The starting design is a nanobody that has no well-defined way of sitting on its target, the quinol monooxygenase YgiN from Bacillales. Every structure and every shift in binding described here comes from a computer model, and none is measured.

Target sequence: MLTIIAKMIAKEGKEEETFQVLKKLIKPTQEEDGNILYNLHRQPDNPKAFFFYEVWASEEAFQAHTQSEHILRYREKMSDLLDEREVYPLSKID

Starting nanobody: QVQLVESGGGLVQVGGSLRLSCVVSGSIDRLYVMGWYRQAPGKRREMVADIWFFGSAFYAGSVKGRFTISRDNAKKTSYLQMNNVKPEDTGVYYCRLESSGSYWGQGTQVTVSS

The predicted pose of the binder on its target:
Amino acid sequence: MLTIIAKMIAKEGKEEETFQVLKKLIKPTQEEDGNILYNLHRQPDNPKAFFFYEVWASEEAFQAHTQSEHILRYREKMSDLLDEREVYPLSKID
Amino acid sequence: QVQLVESGGGLVQVGGSLRLSCVVSGSIDRLYVMGWYRQAPGKRREMVADIWFFGSAFYAGSVKGRFTISRDNAKKTSYLQMNNVKPEDTGVYYCRLESSGSYWGQGTQVTVSS
Repeated sequence: MLTIIAKMIAKEGKEEETFQVLKKLIKPTQEEDGNILYNLHRQPDNPKAFFFYEVWASEEAFQAHTQSEHILRYREKMSDLLDEREVYPLSKID
Repeated sequence: QVQLVESGGGLVQVGGSLRLSCVVSGSIDRLYVMGWYRQAPGKRREMVADIWFFGSAFYAGSVKGRFTISRDNAKKTSYLQMNNVKPEDTGVYYCRLESSGSYWGQGTQVTVSS
């Protein structure tokens, strides 16, 4: 199983547009084969900061996700919306 | 100890090309994401490109179509091919690795001259 935390920092003035774009990823991603969990979070004290918490059945499932049509469309908008994007692959500690 | 060493920076004429390299050394399990960031004088450090271990890459809009990120997993190396460079590409370029931790290089200067 693969756990991912993705951090996105919206550009100044792009907070609401970023929220709407990221929100549209939730349902299509949850419908993908091998998606176990896909939740969007917003940092309470920083309206520019967004976090995805993701769990995937395998690295192969996550790789397929990155090539999906909804992710490719999001990538086209990413440079206009985000100052920063960081991804943290994680191992769960029991 | 994990180290990232950038190379290939220097002076390049407007419209020219330059290739940056970043070599990762030390004990590390997997190089999940390798990236390039840059910082121009008086500006924040900004993302230029990153690439996942399976080859999926992302680009800032300001460099899309002109720069190409690639990686050689066997050599633990990422590359940034900078084509058709512009004066606004001037800055210090930093290599980044996301793995079991987050790691940065010390930076390499790129200066675009007319």

Residues are numbered sequentially along each chain, without an antibody numbering scheme. Changes are always in the binder, and each candidate is compared with the baseline, the best design up to that point.

Q: E98 in CDR3 has no contacts we can trust while the pose is unsettled. E98I: keep or toss?

A: Keep; predicted binding improves. I98 rests against the target's strand residue Y88. An aromatic ring probably suits a hydrophobic neighbor better than a charged one, especially with the target's acidic E86 close by. This is the new baseline.

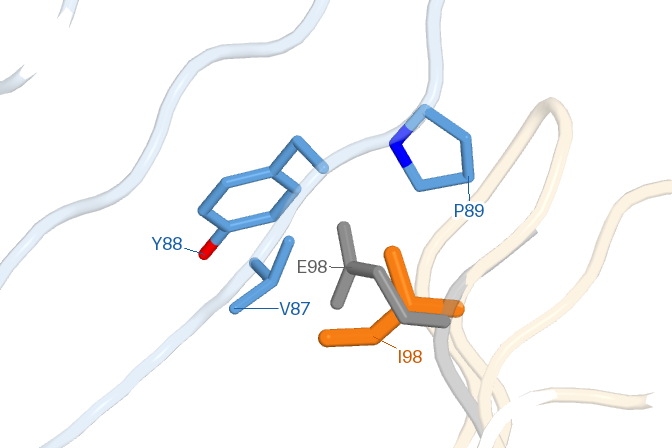
E98I beside the target's V87, Y88 and P89, with the old side chain in gray, the new one in orange and target residues in blue. Here and below, any dashes link polar atoms that lie close in one sampled model; the description keeps to bonds found in a majority of the models.

Q: L31 in CDR1 touches the target's L2, E59 and P89. Is the interaction likely to be reinforced by L31H?

A: No, likely undermined, so L31 stays. H31 makes no lasting contact, perhaps because a polar ring is a poor substitute for leucine against two nonpolar partners.

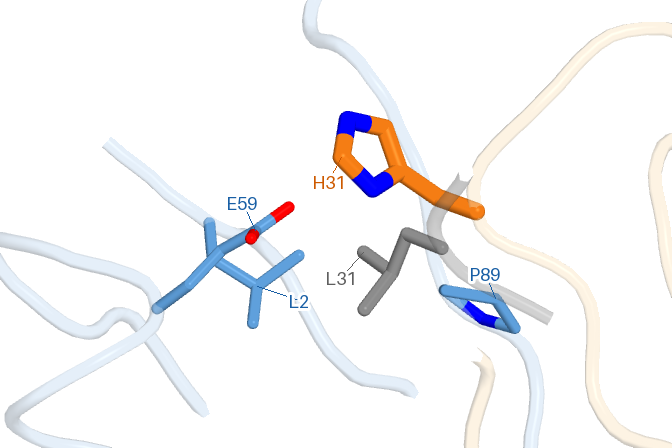
L31H with the target's L2, E59 and P89.

Q: Y59 in CDR2 only grazes the target's S79. Is Y59E worth making?

A: Probably not; binding is predicted to fall, and the pose becomes uncertain. So light a contact does not explain the loss. We retain Y59.

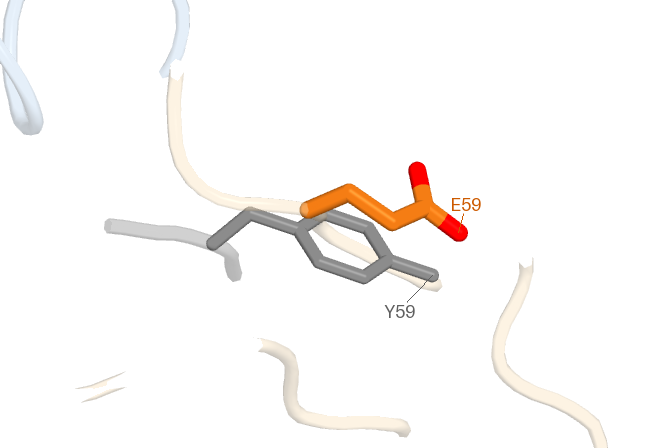
Y59E, with no target residue near enough to draw.

Q: F58 in CDR2 lies against the target's helix residues R75 and M78 and its strand residue R85. Does F58N make the binder less effective?

A: Yes, much less effective in the model, which no longer places it reliably. The ring presumably fills the space between methionine and the long arginine stems, as a small polar amide cannot. F58 stays.

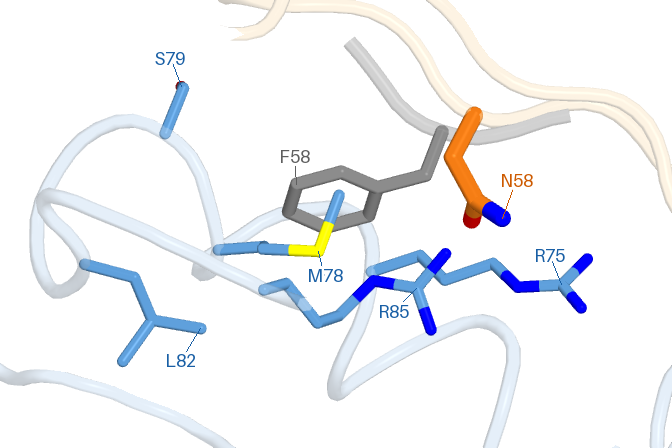
F58N among the target's R75, M78, S79, L82 and R85.

Q: F54, also in CDR2, meets F62, Q63 and T66 on a target helix. Keep or toss F54K?

A: Keep; predicted binding improves greatly. K54 touches only the target's Q63, but other contacts shift. The binder's V33 reaches the target's V87, while the binder's W52 leaves V87, meets the target's L2 and hydrogen bonds to its Q63. Removing a broad, rigid ring may let the loop settle. The baseline now carries E98I+F54K.

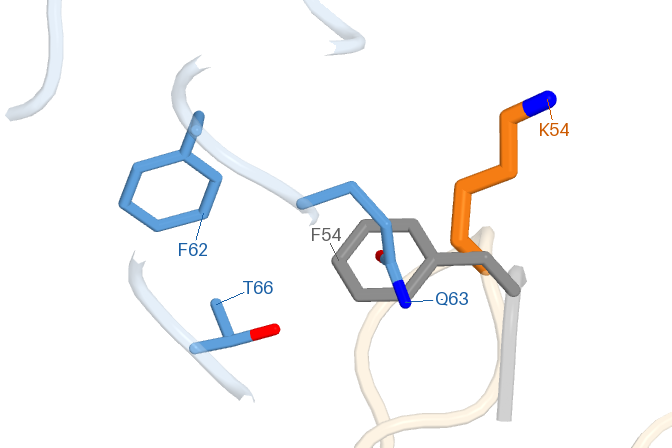
F54K against the target's F62, Q63 and T66.

Q: S102 in CDR3 just brushes the target's Y88. Would S102L strengthen the interaction?

A: No, it is likely to be badly weakened, and no dependable pose remains. Leucine may crowd this spot or disturb the loop, though the contacts cannot tell us. We stay with serine.

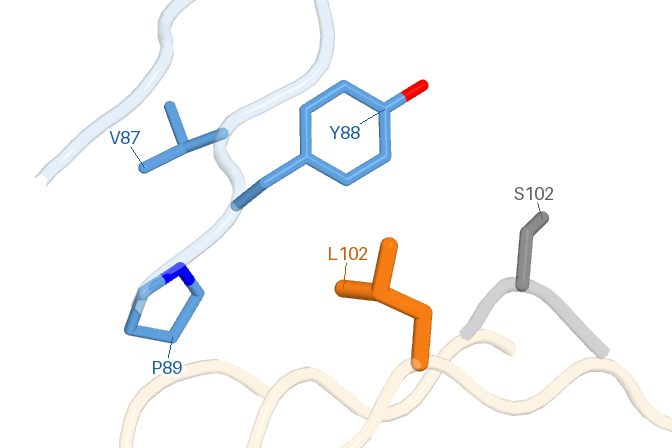
S102L near the target's V87, Y88 and P89.

Q: V33 in CDR1 touches the target's V87, F53 in CDR2 has no steady partner, and I98 touches the target's E86 and Y88. Is V33Q+F53W+I98L worth it?

A: Not as a set; a steep fall in binding is predicted, with no reliable pose. This candidate alone cannot tell us which change is responsible. The baseline stands.

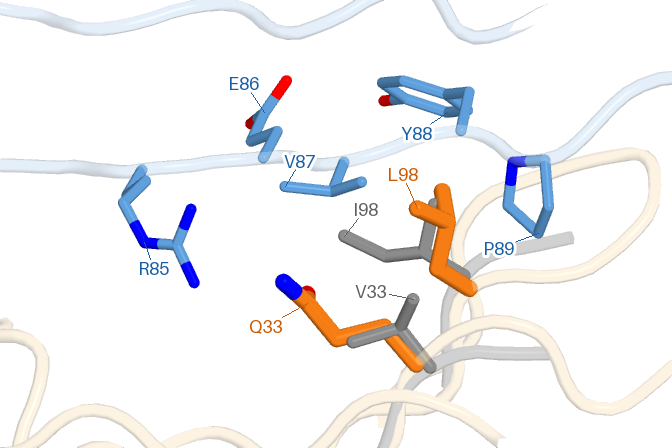
I98L and V33Q laid onto the earlier design's pose, with the target's strand from R85 to P89.

Q: With V33 and F53 as before, and F58 against the target's R75, M78, S79 and R85, does V33T+F53M+F58V make a less effective binder?

A: Yes, far less effective by prediction, and the pose dissolves. Losing the ring at 58 is a plausible cause, given F58N, but the other changes may contribute. None is carried forward.

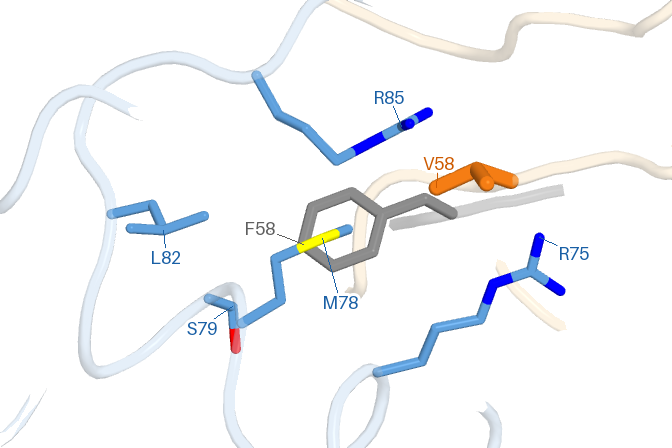
F58V with the target's R75, M78, S79, L82 and R85.

Q: Return to I98, on the target's E86 and Y88. Keep or toss I98L by itself?

A: Toss; computed binding worsens sharply and the binder loses its defined position. The two side chains are isomers, so shape seems to matter, with isoleucine branching closer to the backbone. This change could alone account for the result of V33Q+F53W+I98L.

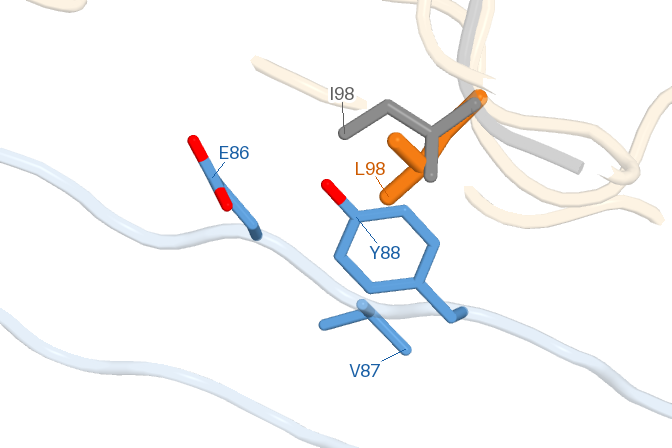
I98L laid onto the earlier design's pose, beside the target's E86, V87 and Y88.

Q: V33 sits on the target's V87, F53 lacks a partner, and K54 touches the target's Q63. Is V33Q+F53W+K54V likely to reinforce the interaction?

A: Yes, likely by a wide margin. Q33 lies along the target's E86 and V87 and hydrogen bonds to the backbone of its R85 and V87. W53 nestles among the target's I4, E59, F62, V87 and P89, with a hydrogen bond to E59, and V54 touches the target's F62 and Q63.

Elsewhere, the binder's Y32 gains the target's P89, and framework residue M47 gains the target's L82 and D83. The binder's L31 lets go of the target's E59 and P89, and W52 of the target's L2.

Glutamine's amide suits an exposed strand backbone, and tryptophan can cover a hydrophobic patch while donating a hydrogen bond. Both may help, but we cannot divide the credit. All three changes join the baseline.

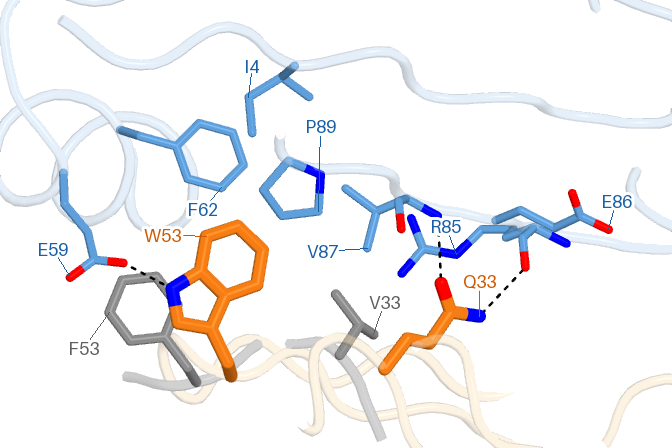
F53W and V33Q with the target's I4, E59, F62, R85, E86, V87 and P89.

Q: W53 occupies that patch, F58 lies on the target's R75, M78, S79 and R85, and S102 skims its Y88. What about W53F+F58Y+S102L?

A: Best left aside; binding is predicted to drop heavily, and the pose is unresolved. Phenylalanine cannot make tryptophan's hydrogen bond, but S102L already did harm alone, so we learn little about the two aromatic swaps.

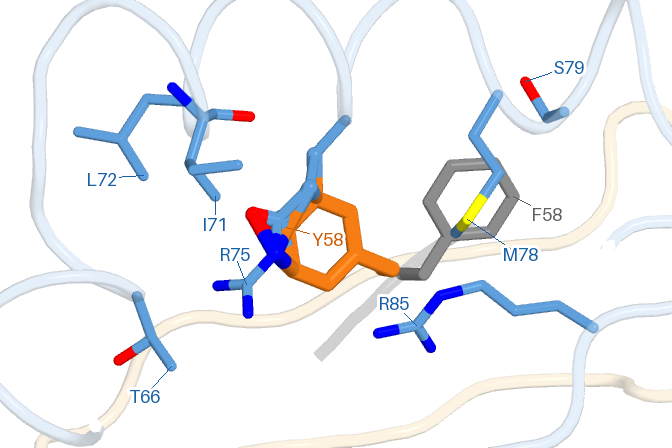
F58Y with the target's T66, I71, L72, R75, M78, S79 and R85.

Q: In CDR2, D50 forms a salt bridge with the target's R85, and W52 touches its F62, R85 and V87. In CDR3, R96 forms salt bridges with the target's E84 and E86. Does D50Y+W52Q+R96N make the binder less effective?

A: Yes, the model finds it much less effective and cannot settle on a pose. The charge pairs and a large aromatic surface go together, and any of these losses could matter. The baseline holds.

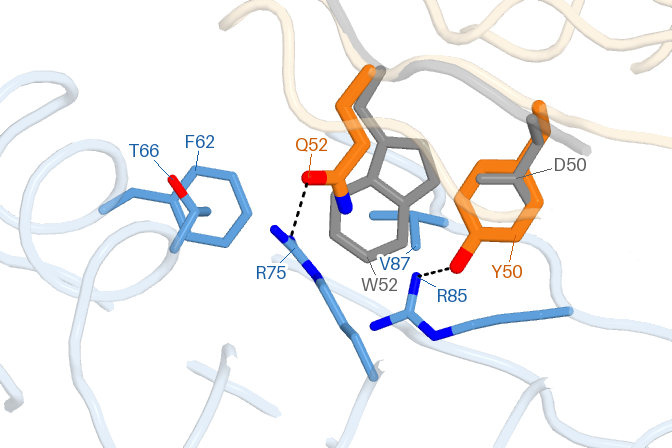
W52Q and D50Y with the target's F62, T66, R75, R85 and V87.

Q: A57 in CDR2 hydrogen bonds through its backbone to the target's R75. Keep or toss A57T?

A: Either; predicted binding is about the same. T57 makes the same bond, as we might expect when the side chain takes no part in it. The baseline retains alanine.

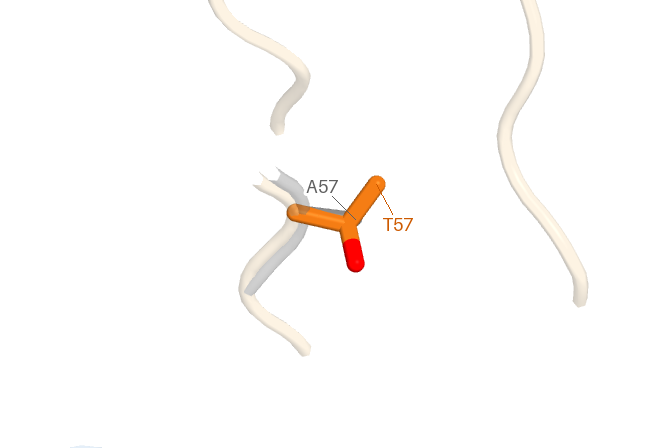
A57T, with no target residue close enough to be shown.

Q: R96 lies against the target's E84 and E86, pairing with both charges. Is R96N alone likely to reinforce the interaction?

A: No, it is likely to undermine it severely. N96 has no stable contact, and the binder's M47 loses the target's R85, although I98 picks up the target's E86. A short, neutral side chain apparently cannot replace arginine's reach and charge. R96 stays.

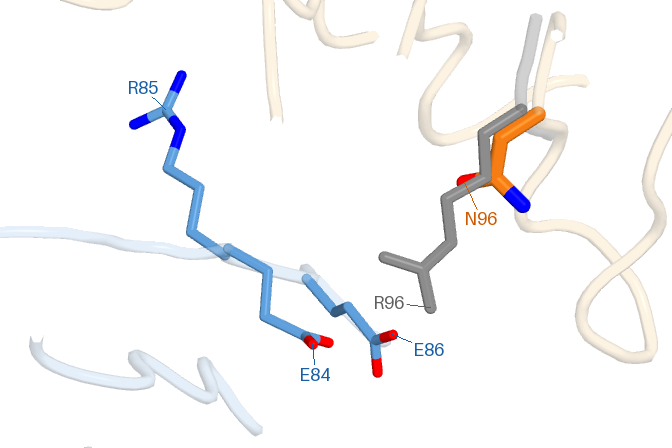
R96N opposite the target's E84, R85 and E86.

Q: Y32 in CDR1 touches the target's P89, A57 bonds to its R75, and R96 pairs with its E84 and E86. Is Y32N+A57T+R96S worth trying?

A: Probably not; weaker binding is expected. N32 and T57 preserve the old contacts, but S96 has no steady partner. The binder's D50 and I98 gain packing on the target's R85 and E86 respectively, while M47 loses the target's L82. The missing salt bridges are the likeliest cause, given R96N, though the contacts leave unexplained why this fall is milder. We keep the baseline.

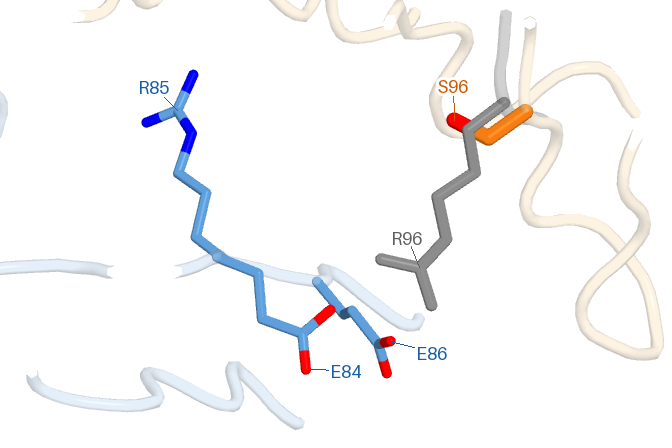
R96S facing the target's E84, R85 and E86.

Q: V54 touches the target's F62 and Q63. Does V54I make the binder less effective?

A: No; it is predicted to be about equally effective. I54 adds contacts with the target's E59 and T66 and a backbone hydrogen bond to its Q63, so more contacts need not mean a better design. Either branched side chain seems to fit, and valine stays.

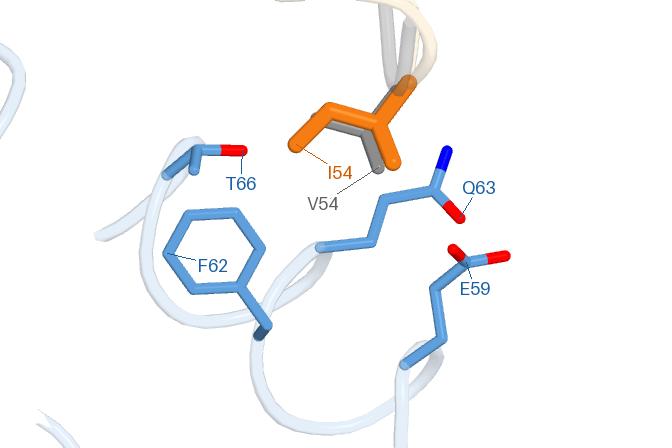
V54I against the target's E59, F62, Q63 and T66.

Q: W52 lies on the target's F62, R85 and V87, and F58 on its R75, M78, S79 and R85. Between them, S56 touches the target's T66 and hydrogen bonds to its R75. Keep or toss W52R+S56N+F58L?

A: Toss; modelled binding is far worse, with no trustworthy pose. Two aromatic rings disappear, and R52 may bring a positive charge close to the target's R85, but the effects cannot be separated.

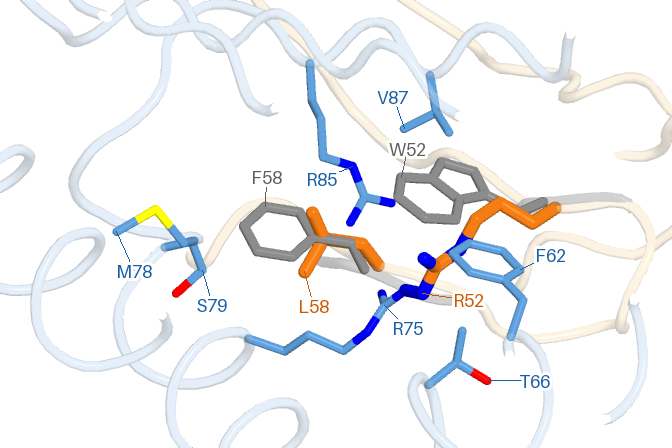
F58L and W52R with the target's F62, T66, R75, M78, S79, R85 and V87.

Q: Y32 rests on the target's P89. Is the interaction likely to be reinforced by Y32I?

A: No, likely left much as it is. I32 touches the target's P89 and V87, and the binder's I98 gains the target's E86. Tyrosine, asparagine and isoleucine all reach P89, suggesting a tolerant position. The baseline is unchanged.

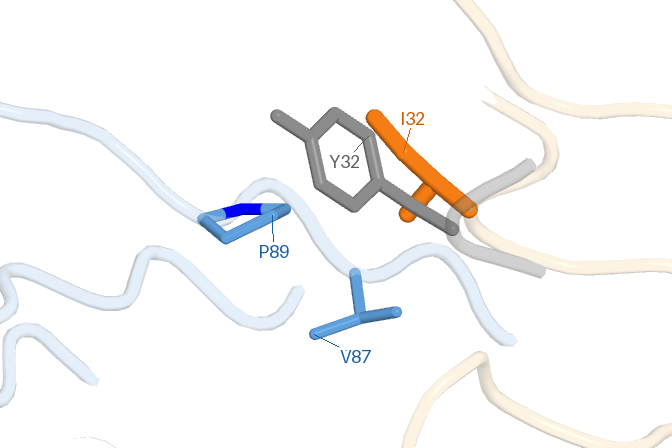
Y32I beside the target's V87 and P89.

The best design overall is therefore V33Q+F53W+F54V+E98I relative to the start. It has a confidently modelled interface and is predicted to bind far better than the original.

Final nanobody: QVQLVESGGGLVQVGGSLRLSCVVSGSIDRLYQMGWYRQAPGKRREMVADIWWVGSAFYAGSVKGRFTISRDNAKKTSYLQMNNVKPEDTGVYYCRLISSGSYWGQGTQVTVSS

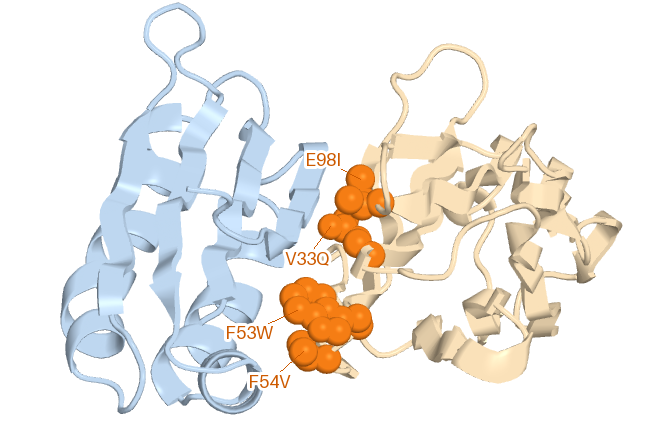
The whole final complex, with the target in pale blue, the binder in pale orange and side chains that differ from the start as orange spheres.

For this target, the predictions favor a binder that spans the strand from D83 to P89 and the neighboring helices. Along the strand, they favor arginine at binder position 96 for the target's E84 and E86, and isoleucine at 98 for its Y88. Toward the target's R75, M78 and R85, they favor phenylalanine at 58.

The best model also has glutamine at 33 bonding to the strand backbone, aspartate at 50 pairing with the target's R85, and tryptophans at 52 and 53 covering its F62 and V87, though none of these was varied alone. The framework adds M47 along the strand and salt bridges from R44 and K64 to the target's D83 and E76.

Position 54 appears content with valine or isoleucine, while 32 and 57 allow some freedom. The predictions argue against phenylalanine at 54, short neutral residues at 96, leucine at 98 or 102, and giving up the ring at 58. On an early baseline, they also disfavor histidine at 31 and glutamate at 59.